# Reading a nanobody interface with ribosome-binding factor A

The target, ribosome-binding factor A from Rhodobacterales: MKSKFGNKGMPSQRQLRVSELIKRKLADLILRMDFFDSNISTSSISISEVRCSPDLKVATAYVLSIGEHKTEDLVALLRVNTKELRYQLGKTLDLKYTPEIRFIQDISVDQMLRTERLLKDTKASLNFED

The starting binder, a nanobody: EVQLQASGGGLVQAGGSLRLSCAASGRTRVVYNMAWFRQAPGKEREFVTAISLSGLDKSYTDSVKGRFTISRDNAKNTVYLEMNSLKPEDTAVYYCATSKSLDTSRVREESYYDYWGQGTQVTVSS

This is the structural model for those sequences.
């Protein structure tokens, strides 16, 4: 499986270990999202990958929807809650510095899921009624 | 809880412009899909426009399409309504509202919204 890391070189073993740790911890925090104060099904939010920068100061989480919500809205939801998520993440990590957390859409998986919905529904629309 | 403050209303001549703002505040401030509704004297409150949390999906009632533009700044928890080419028929109290739901199929329904601002008066003279 090809890595989503943005540098030319292979990520260090430490980058890979920290990335996987953050992925697991972040997924668990999202699943327990009482802090959203909403009726959103948090099980529909998936973190497919986390990439850390070489200096471990930035962690980018790739987001996809496995339910009815558009991934773009879930990314926006996570972004407005980034400060709280980073704070909670920092309490569970054994790191000197908690990375800045970024959320982006996992486009390749989202395209596959969108195609499957079109084949199933033939006329499906997930946008506002405009 | 969430508190919504609408502002920017006023008196304007037909053909003029106004910009409304709706600022959200509160302990957790969770402002997902947001909308503007309006109520003219003697009429029921009606849907005007909505914007999704991402800002990518926007909906407008037919009478305002091309004249009104909704936008949002999530860093400021604020939604804006830019109103151009105003008509006397646009005279109303404008209310902003937000929902705790991401369900986009119901954004035109008044009952979809959990929190409402107190409104701002827009008056368009001929």
């Amino acid at each position: 499986m090809k890595s989503k890391f943005g540098n030319k070189g292979m990520p260090s073993q430490r980058q890979l270990r920290v990335s996987e740790l953050i992925k697991r911890k972040l997924a668990d925090l999202i699943l327990r999202m009482d802090f959203f104060d909403s009726n959103i099904s948090t099980s529909s939010i998936s973190i497919s990958e986390v990439r850390c920068s070489p200096d471990l100061k930035v962690a980018t989480a790739y987001v996809l929807s496995i339910g009815e919500h558009k991934t773009e809205d879930l990314v926006a939801l996570l972004r407005v809650n980034t400060k709280e998520l980073r704070y909670q993440l920092g309490k569970t990590l054994d790191l000197k510095y908690t990375p800045e957390i970024r959320f982006i859409q996992d486009i390749s998986v989202d395209q596959m899921l969108r195609t499957e919905r079109l084949l199933k529904d033939t006329k499906a629309s997930l946008n506002f009624e405009d | 809880e969430v508190q919504l403050q609408a502002s920017g209303g006023g008196l304007v001549q037909a053909g003029g412009s106004l910009r409304l703002s709706c600022a959200a505040s509160g302990r957790t401030r969770v402002v997902y899909n947001m909308a503007w509704f309006r109520q003219a004297p003697g009429k029921e409150r009606e849907f005007v426009t909505a914007i999704s949390l991402s800002g990518l999906d926007k909906s407008y009632t037919d009478s305002v399409k091309g004249r009104f533009t909704i936008s949002r700044d999530n860093a400021k928890n604020t939604v804006y309504l830019e109103m151009n080419s105003l008509k006397p028929e646009d005279t109303a109290v404008y209310y902003c509202a937000t929902s705790k739901s991401l369900d986009t199929s119901r954004v035109r329904e008044e009952s979809y919204y959990d929190y409402w601002g107190q409104g701002t008066q827009v008056t368009v003279s001929s």

The site combines a target helix, bearing E72, D73, A76, L77 and V80, with loops that supply F36, D37, S38, I40, H69 and K70. Numbering is sequential along each chain and follows no antibody scheme. Every structure and outcome here is computed, and none has been checked by experiment.

Each trial makes replacements in the best binder so far, the incumbent, which at first is the starting design.

## CDR1 and CDR2 along the helix

Binder L53 in CDR2 rests against target A76 and L77, while K100 in CDR3 forms a salt bridge with target D37. L53→R with K100→R: keep or toss, for predicted binding?

Toss; predicted binding worsens greatly, and no reliable complex emerges. Putting a charge on a nonpolar patch of helix seems the likelier culprit, but the two replacements cannot be separated.

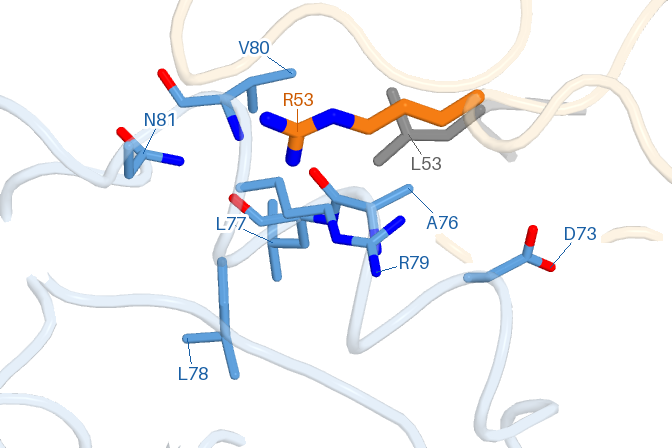
L53→R overlaid on the incumbent's pose near target A76, L77 and V80, with the old side chain gray, the new one orange and target residues blue. Dashes in these pictures mark polar contacts in a single prediction; the description keeps to bonds found in a majority of the models.

Binder Y32 in CDR1 lies against target S38, I40 and L77, whereas D103 in CDR3 has no steady partner. Would you estimate that Y32→D with D103→L improves, impairs or maintains binding?

It likely impairs it, and severely: the prediction cannot place the binder with confidence. A short, charged aspartate is probably a poor cover for I40 and L77, though D103→L may contribute.

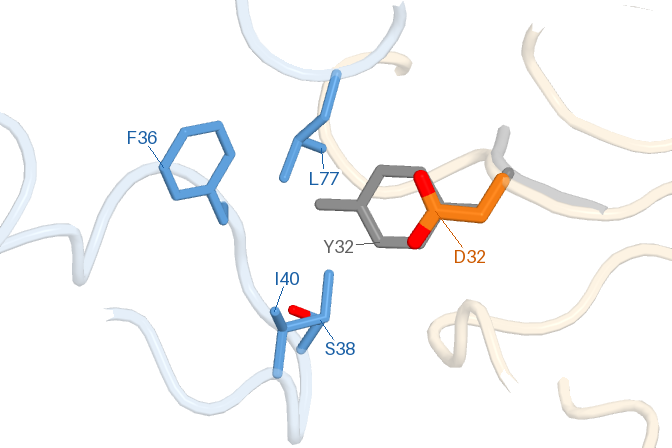
Y32→D overlaid on the incumbent's pose, with target F36, S38, I40 and L77.

Glutamate reaches one carbon farther toward the patch under binder Y32, and S59 in CDR2 has no regular contact. True or false: Y32→E with S59→V strengthens predicted binding?

False; predicted binding gets much weaker, again without a trustworthy pose. Both acids come with a second replacement, but together they suggest that this patch disfavors negative charge.

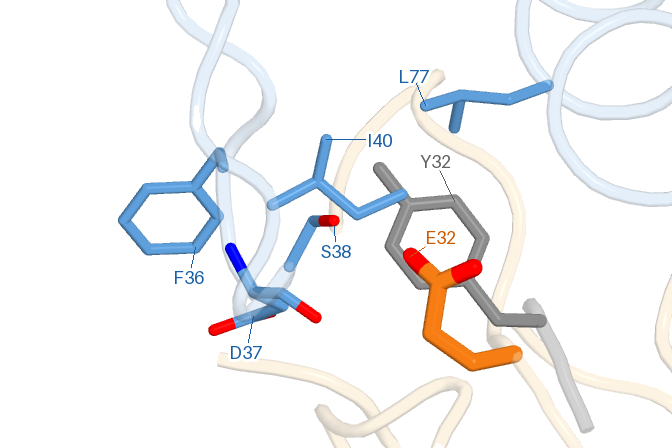
Y32→E beside target F36, D37, S38, I40 and L77.

Return to binder L53, on target A76 and L77, and add S105 in CDR3, which has no lasting contact. Is L53→Y with S105→G predicted to be affinity-enhancing, affinity-reducing or affinity-neutral?

Affinity-reducing, in the model. Y53 keeps both contacts and adds a backbone hydrogen bond to target D73. Binder R27 gains a salt bridge to target D37, but framework residue N74 leaves target V80. The larger ring may shift the binder, or the glycine may loosen CDR3.

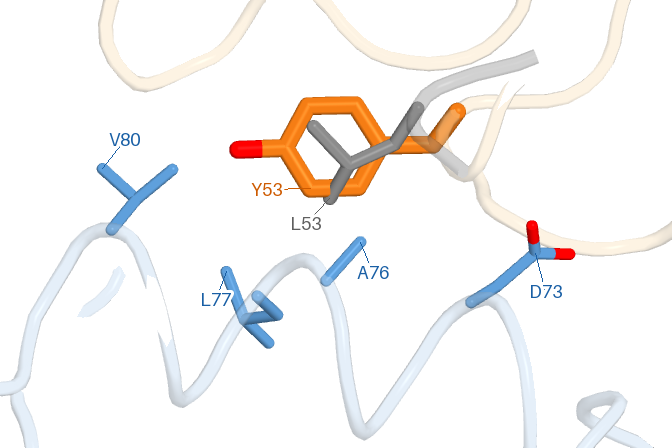
L53→Y against target D73, A76, L77 and V80.

Binder S54 in CDR2 sits against target E72 and D73, hydrogen-bonding to D73 through both backbone and side chain. S54→F: would the prediction have you keep it or toss it?

Toss; computed binding worsens sharply, and the pose becomes uncertain. Phenylalanine has no hydroxyl to offer D73 and is probably too bulky to sit so close to the helix.

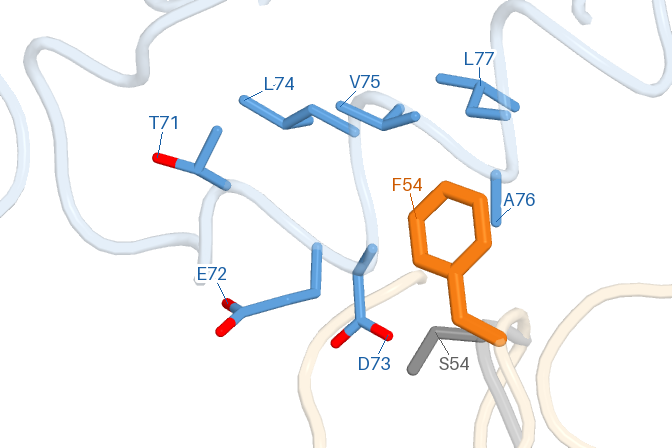
S54→F overlaid on the incumbent's pose, with target E72, D73 and their neighbors.

## The salt bridges and their surroundings

Binder D57 in CDR2 pairs with target K70 but also lies near the like charge of target D73. R29 in CDR1 has no steady contact. What is your estimate for R29→L with D57→L: binding improved, impaired or maintained?

Likely impaired, by a wide margin, with no convincing complex modelled. Losing the salt bridge may outweigh any relief from repulsion, although R29→L could share the blame.

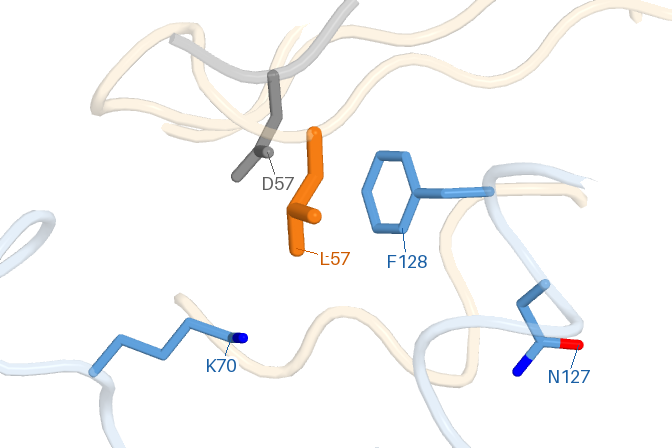
D57→L near target K70, N127 and F128.

Now preserve the charge that binder D57 offers target K70, and shorten L102 in CDR3, which touches target I40 and H69. True or false: D57→E with L102→V strengthens modelled binding?

False; modelled binding is far weaker, and the binder finds no dependable position. Each replacement conserves chemistry while altering reach, so length probably matters at one position or both.

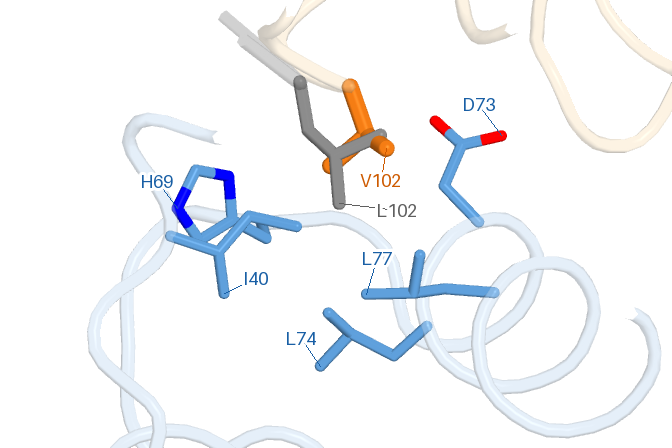
L102→V among target I40, H69, D73, L74 and L77.

Binder K100 both leans on target D37 and pairs with its charge. How would you categorise K100→D: enhancing, reducing or neutral for predicted affinity?

Strongly reducing, with no credible pose predicted. An acid now faces an acid, so repulsion plausibly takes the place of attraction.

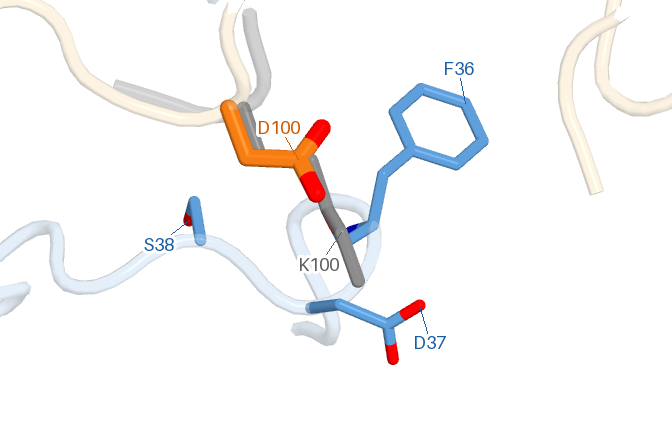
K100→D beside target F36, D37 and S38.

## The flanks of CDR2

Binder S52 only grazes target D73. Going by predicted binding, is S52→V one to keep or toss?

Toss; predicted binding worsens. Valine still just brushes D73, but binder S54 loses its packing and backbone hydrogen bond there, and binder Y32 loses target I40. The branched side chain may nudge its neighbors out of place.

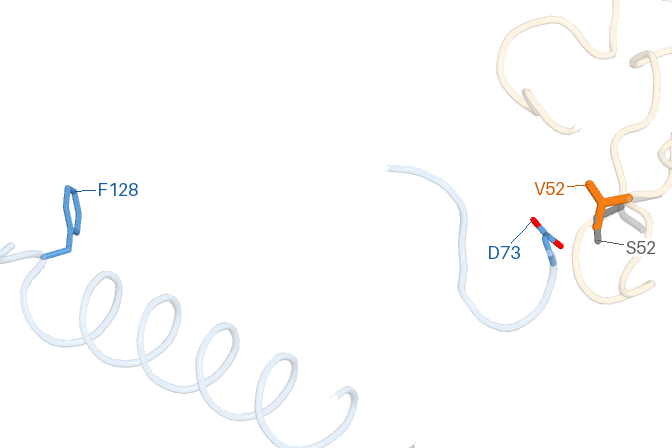
S52→V with target D73 and F128.

Binder L56 lies against target E72. Do you expect L56→K to improve, impair or maintain binding?

It likely improves it, by the prediction, and this design becomes the incumbent. K56 still rests on E72. No salt bridge appears, but a positive side chain plausibly suits this acidic end of the helix.

Elsewhere, binder N33 and A50 gain contact with F128 in the target's C-terminal tail. Binder D57 meets target N127 and escapes the like charge of D73, while binder N74 loses target V80.

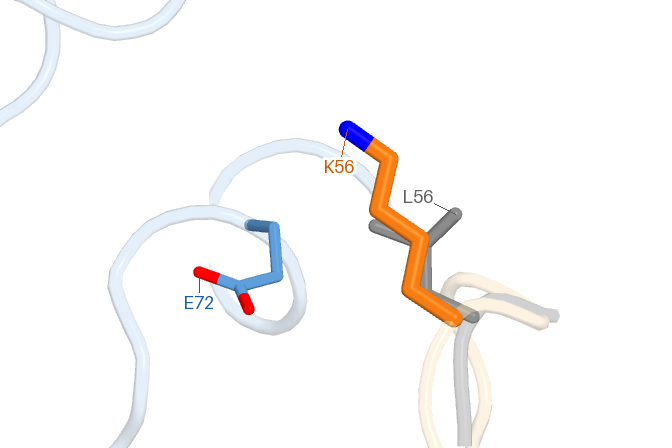
L56→K next to target E72.

## The target's tail

In the incumbent, now carrying K56, V107 of CDR3 touches target F128. True or false: V107→A strengthens computed binding?

False; computed binding gets weaker. Alanine makes no steady contact, probably because it is too short to reach the ring. Binder S52 also loses its contact with F128. Binder D57 gives up target N127 and a hydrogen bond to the F128 backbone, and again lies near target D73.

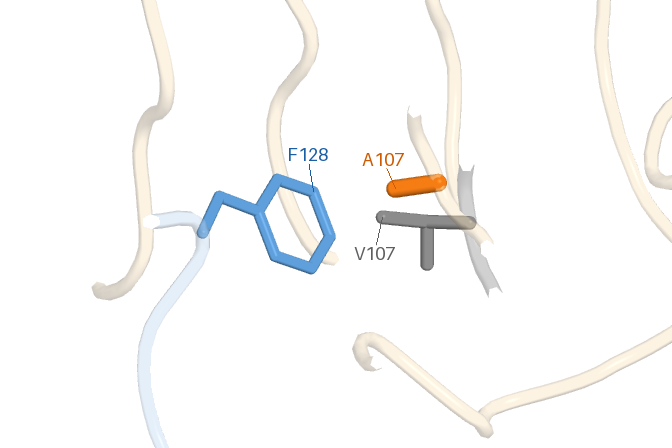
V107→A beside target F128.

Binder D57 bridges to target K70, touches N127 and F128, and hydrogen-bonds to the F128 backbone. Where does D57→S belong: predicted to enhance affinity, reduce it or leave it alone?

It is predicted to reduce affinity greatly, leaving no reliable pose. Serine lacks the charge for a salt bridge. Since leucine and glutamate also fare badly in their paired trials, both the charge and the length of aspartate may matter.

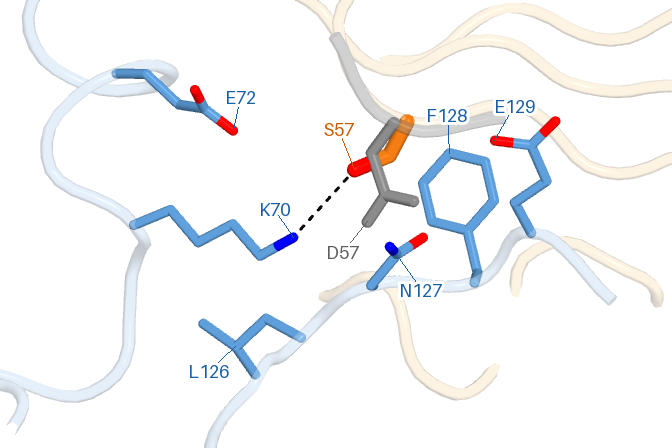
D57→S with target K70, E72 and L126 through E129.

## Across the loops and the helix

Binder Y32 covers target S38, I40 and L77. T104 in CDR3 touches target L126 and F128 and hydrogen-bonds to the backbone of target S125 and L126. Y32→F with T104→S: keep or toss, on predicted binding?

Keep; predicted binding improves greatly, and both replacements join K56 in the incumbent. F32 covers the same residues, while S104 retains the hydrogen bond to L126 and the contact with F128. CDR1 engages more widely: binder R27 meets target F36, and binder R29 touches target F35 and hydrogen-bonds to the D34 backbone.

Shedding the hydroxyl may let the ring settle better on a largely nonpolar patch, but neither replacement is tried alone, so neither can claim the credit.

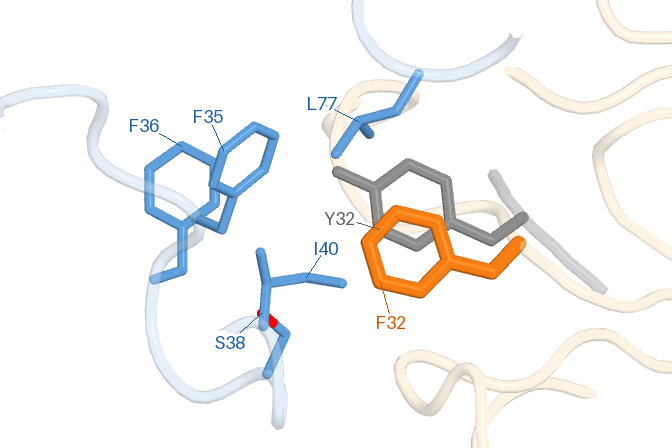
Y32→F among target F35, F36, S38, I40 and L77.

Binder S52 now rests on target F128. Would you estimate that S52→T improves, impairs or maintains binding?

It likely impairs it, the model says. T52 has no steady contact, binder F32 loses target S38, and binder S54 loses target E72 and its backbone hydrogen bond to D73. A new salt bridge from binder R27 to target D37 does not compensate. Threonine keeps a hydroxyl yet disturbs S54 much as valine does, which points to branching as the problem.

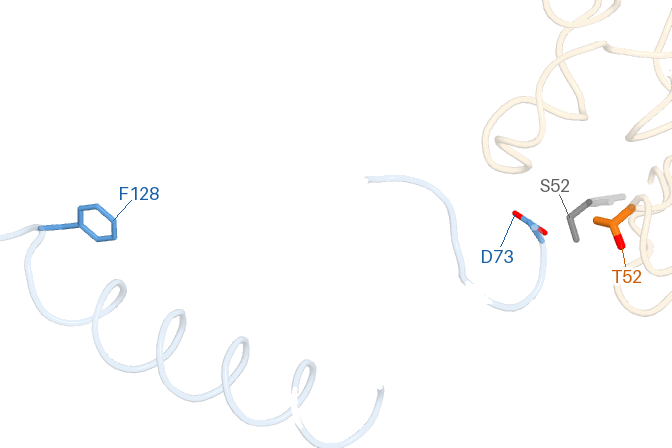
S52→T with target D73 and F128.

Binder F32 lies on target S38, I40 and L77. Binder L102 touches target I40, H69 and D73 and makes a backbone hydrogen bond to N39. True or false: F32→P with L102→I strengthens predicted binding?

False; predicted binding gets much weaker, and the incumbent stands. P32 holds no steady contact, and I102 keeps only I40 and H69. Binder R27 loses target F36, R29 its bond to target D34, and V30 its contact with target F35. Proline probably reshapes CDR1 as well as removing the aromatic ring, though isoleucine may add to the loss.

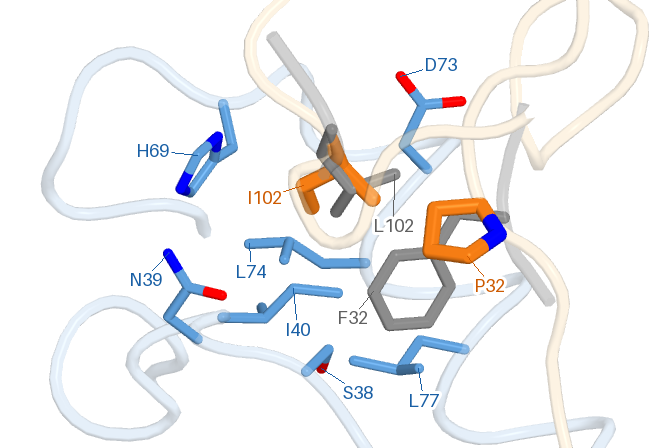
F32→P and L102→I with target S38, N39, I40, H69, D73 and L77.

## The whole interface

The best design carries Y32→F, L56→K and T104→S. Its interface is modelled with confidence, and it is predicted to bind far better than the start.

Its sequence: EVQLQASGGGLVQAGGSLRLSCAASGRTRVVFNMAWFRQAPGKEREFVTAISLSGKDKSYTDSVKGRFTISRDNAKNTVYLEMNSLKPEDTAVYYCATSKSLDSSRVREESYYDYWGQGTQVTVSS

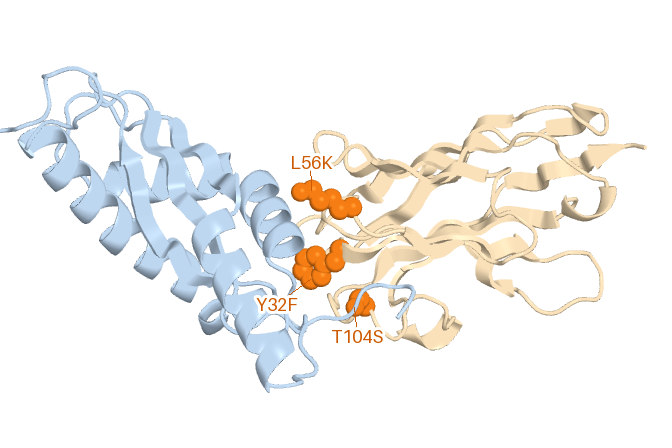
The whole final complex, with the target pale blue, the binder pale orange and the side chains that differ from the start as orange spheres.

What, then, does this target want? On its nonpolar surface, the predictions favor an aromatic ring at binder position 32 and leucines at 53 and 102, together covering target I40, A76 and L77. Phenylalanine at 32 does best, in company with serine at 104, though all the evidence at these positions comes from paired replacements.

Around that surface, they favor complementary charges: binder K100 at target D37, binder D57 at target K70, and binder K56 beside target E72. They also favor small serines at binder positions 52 and 54, and a valine at 107 to reach target F128.

They argue against branching at 52, bulk at 54, trimming 107, replacing the aspartate at 57 and reversing the charge at 100. With less certainty, they also disfavor an acid or proline at 32, and arginine or tyrosine at 53.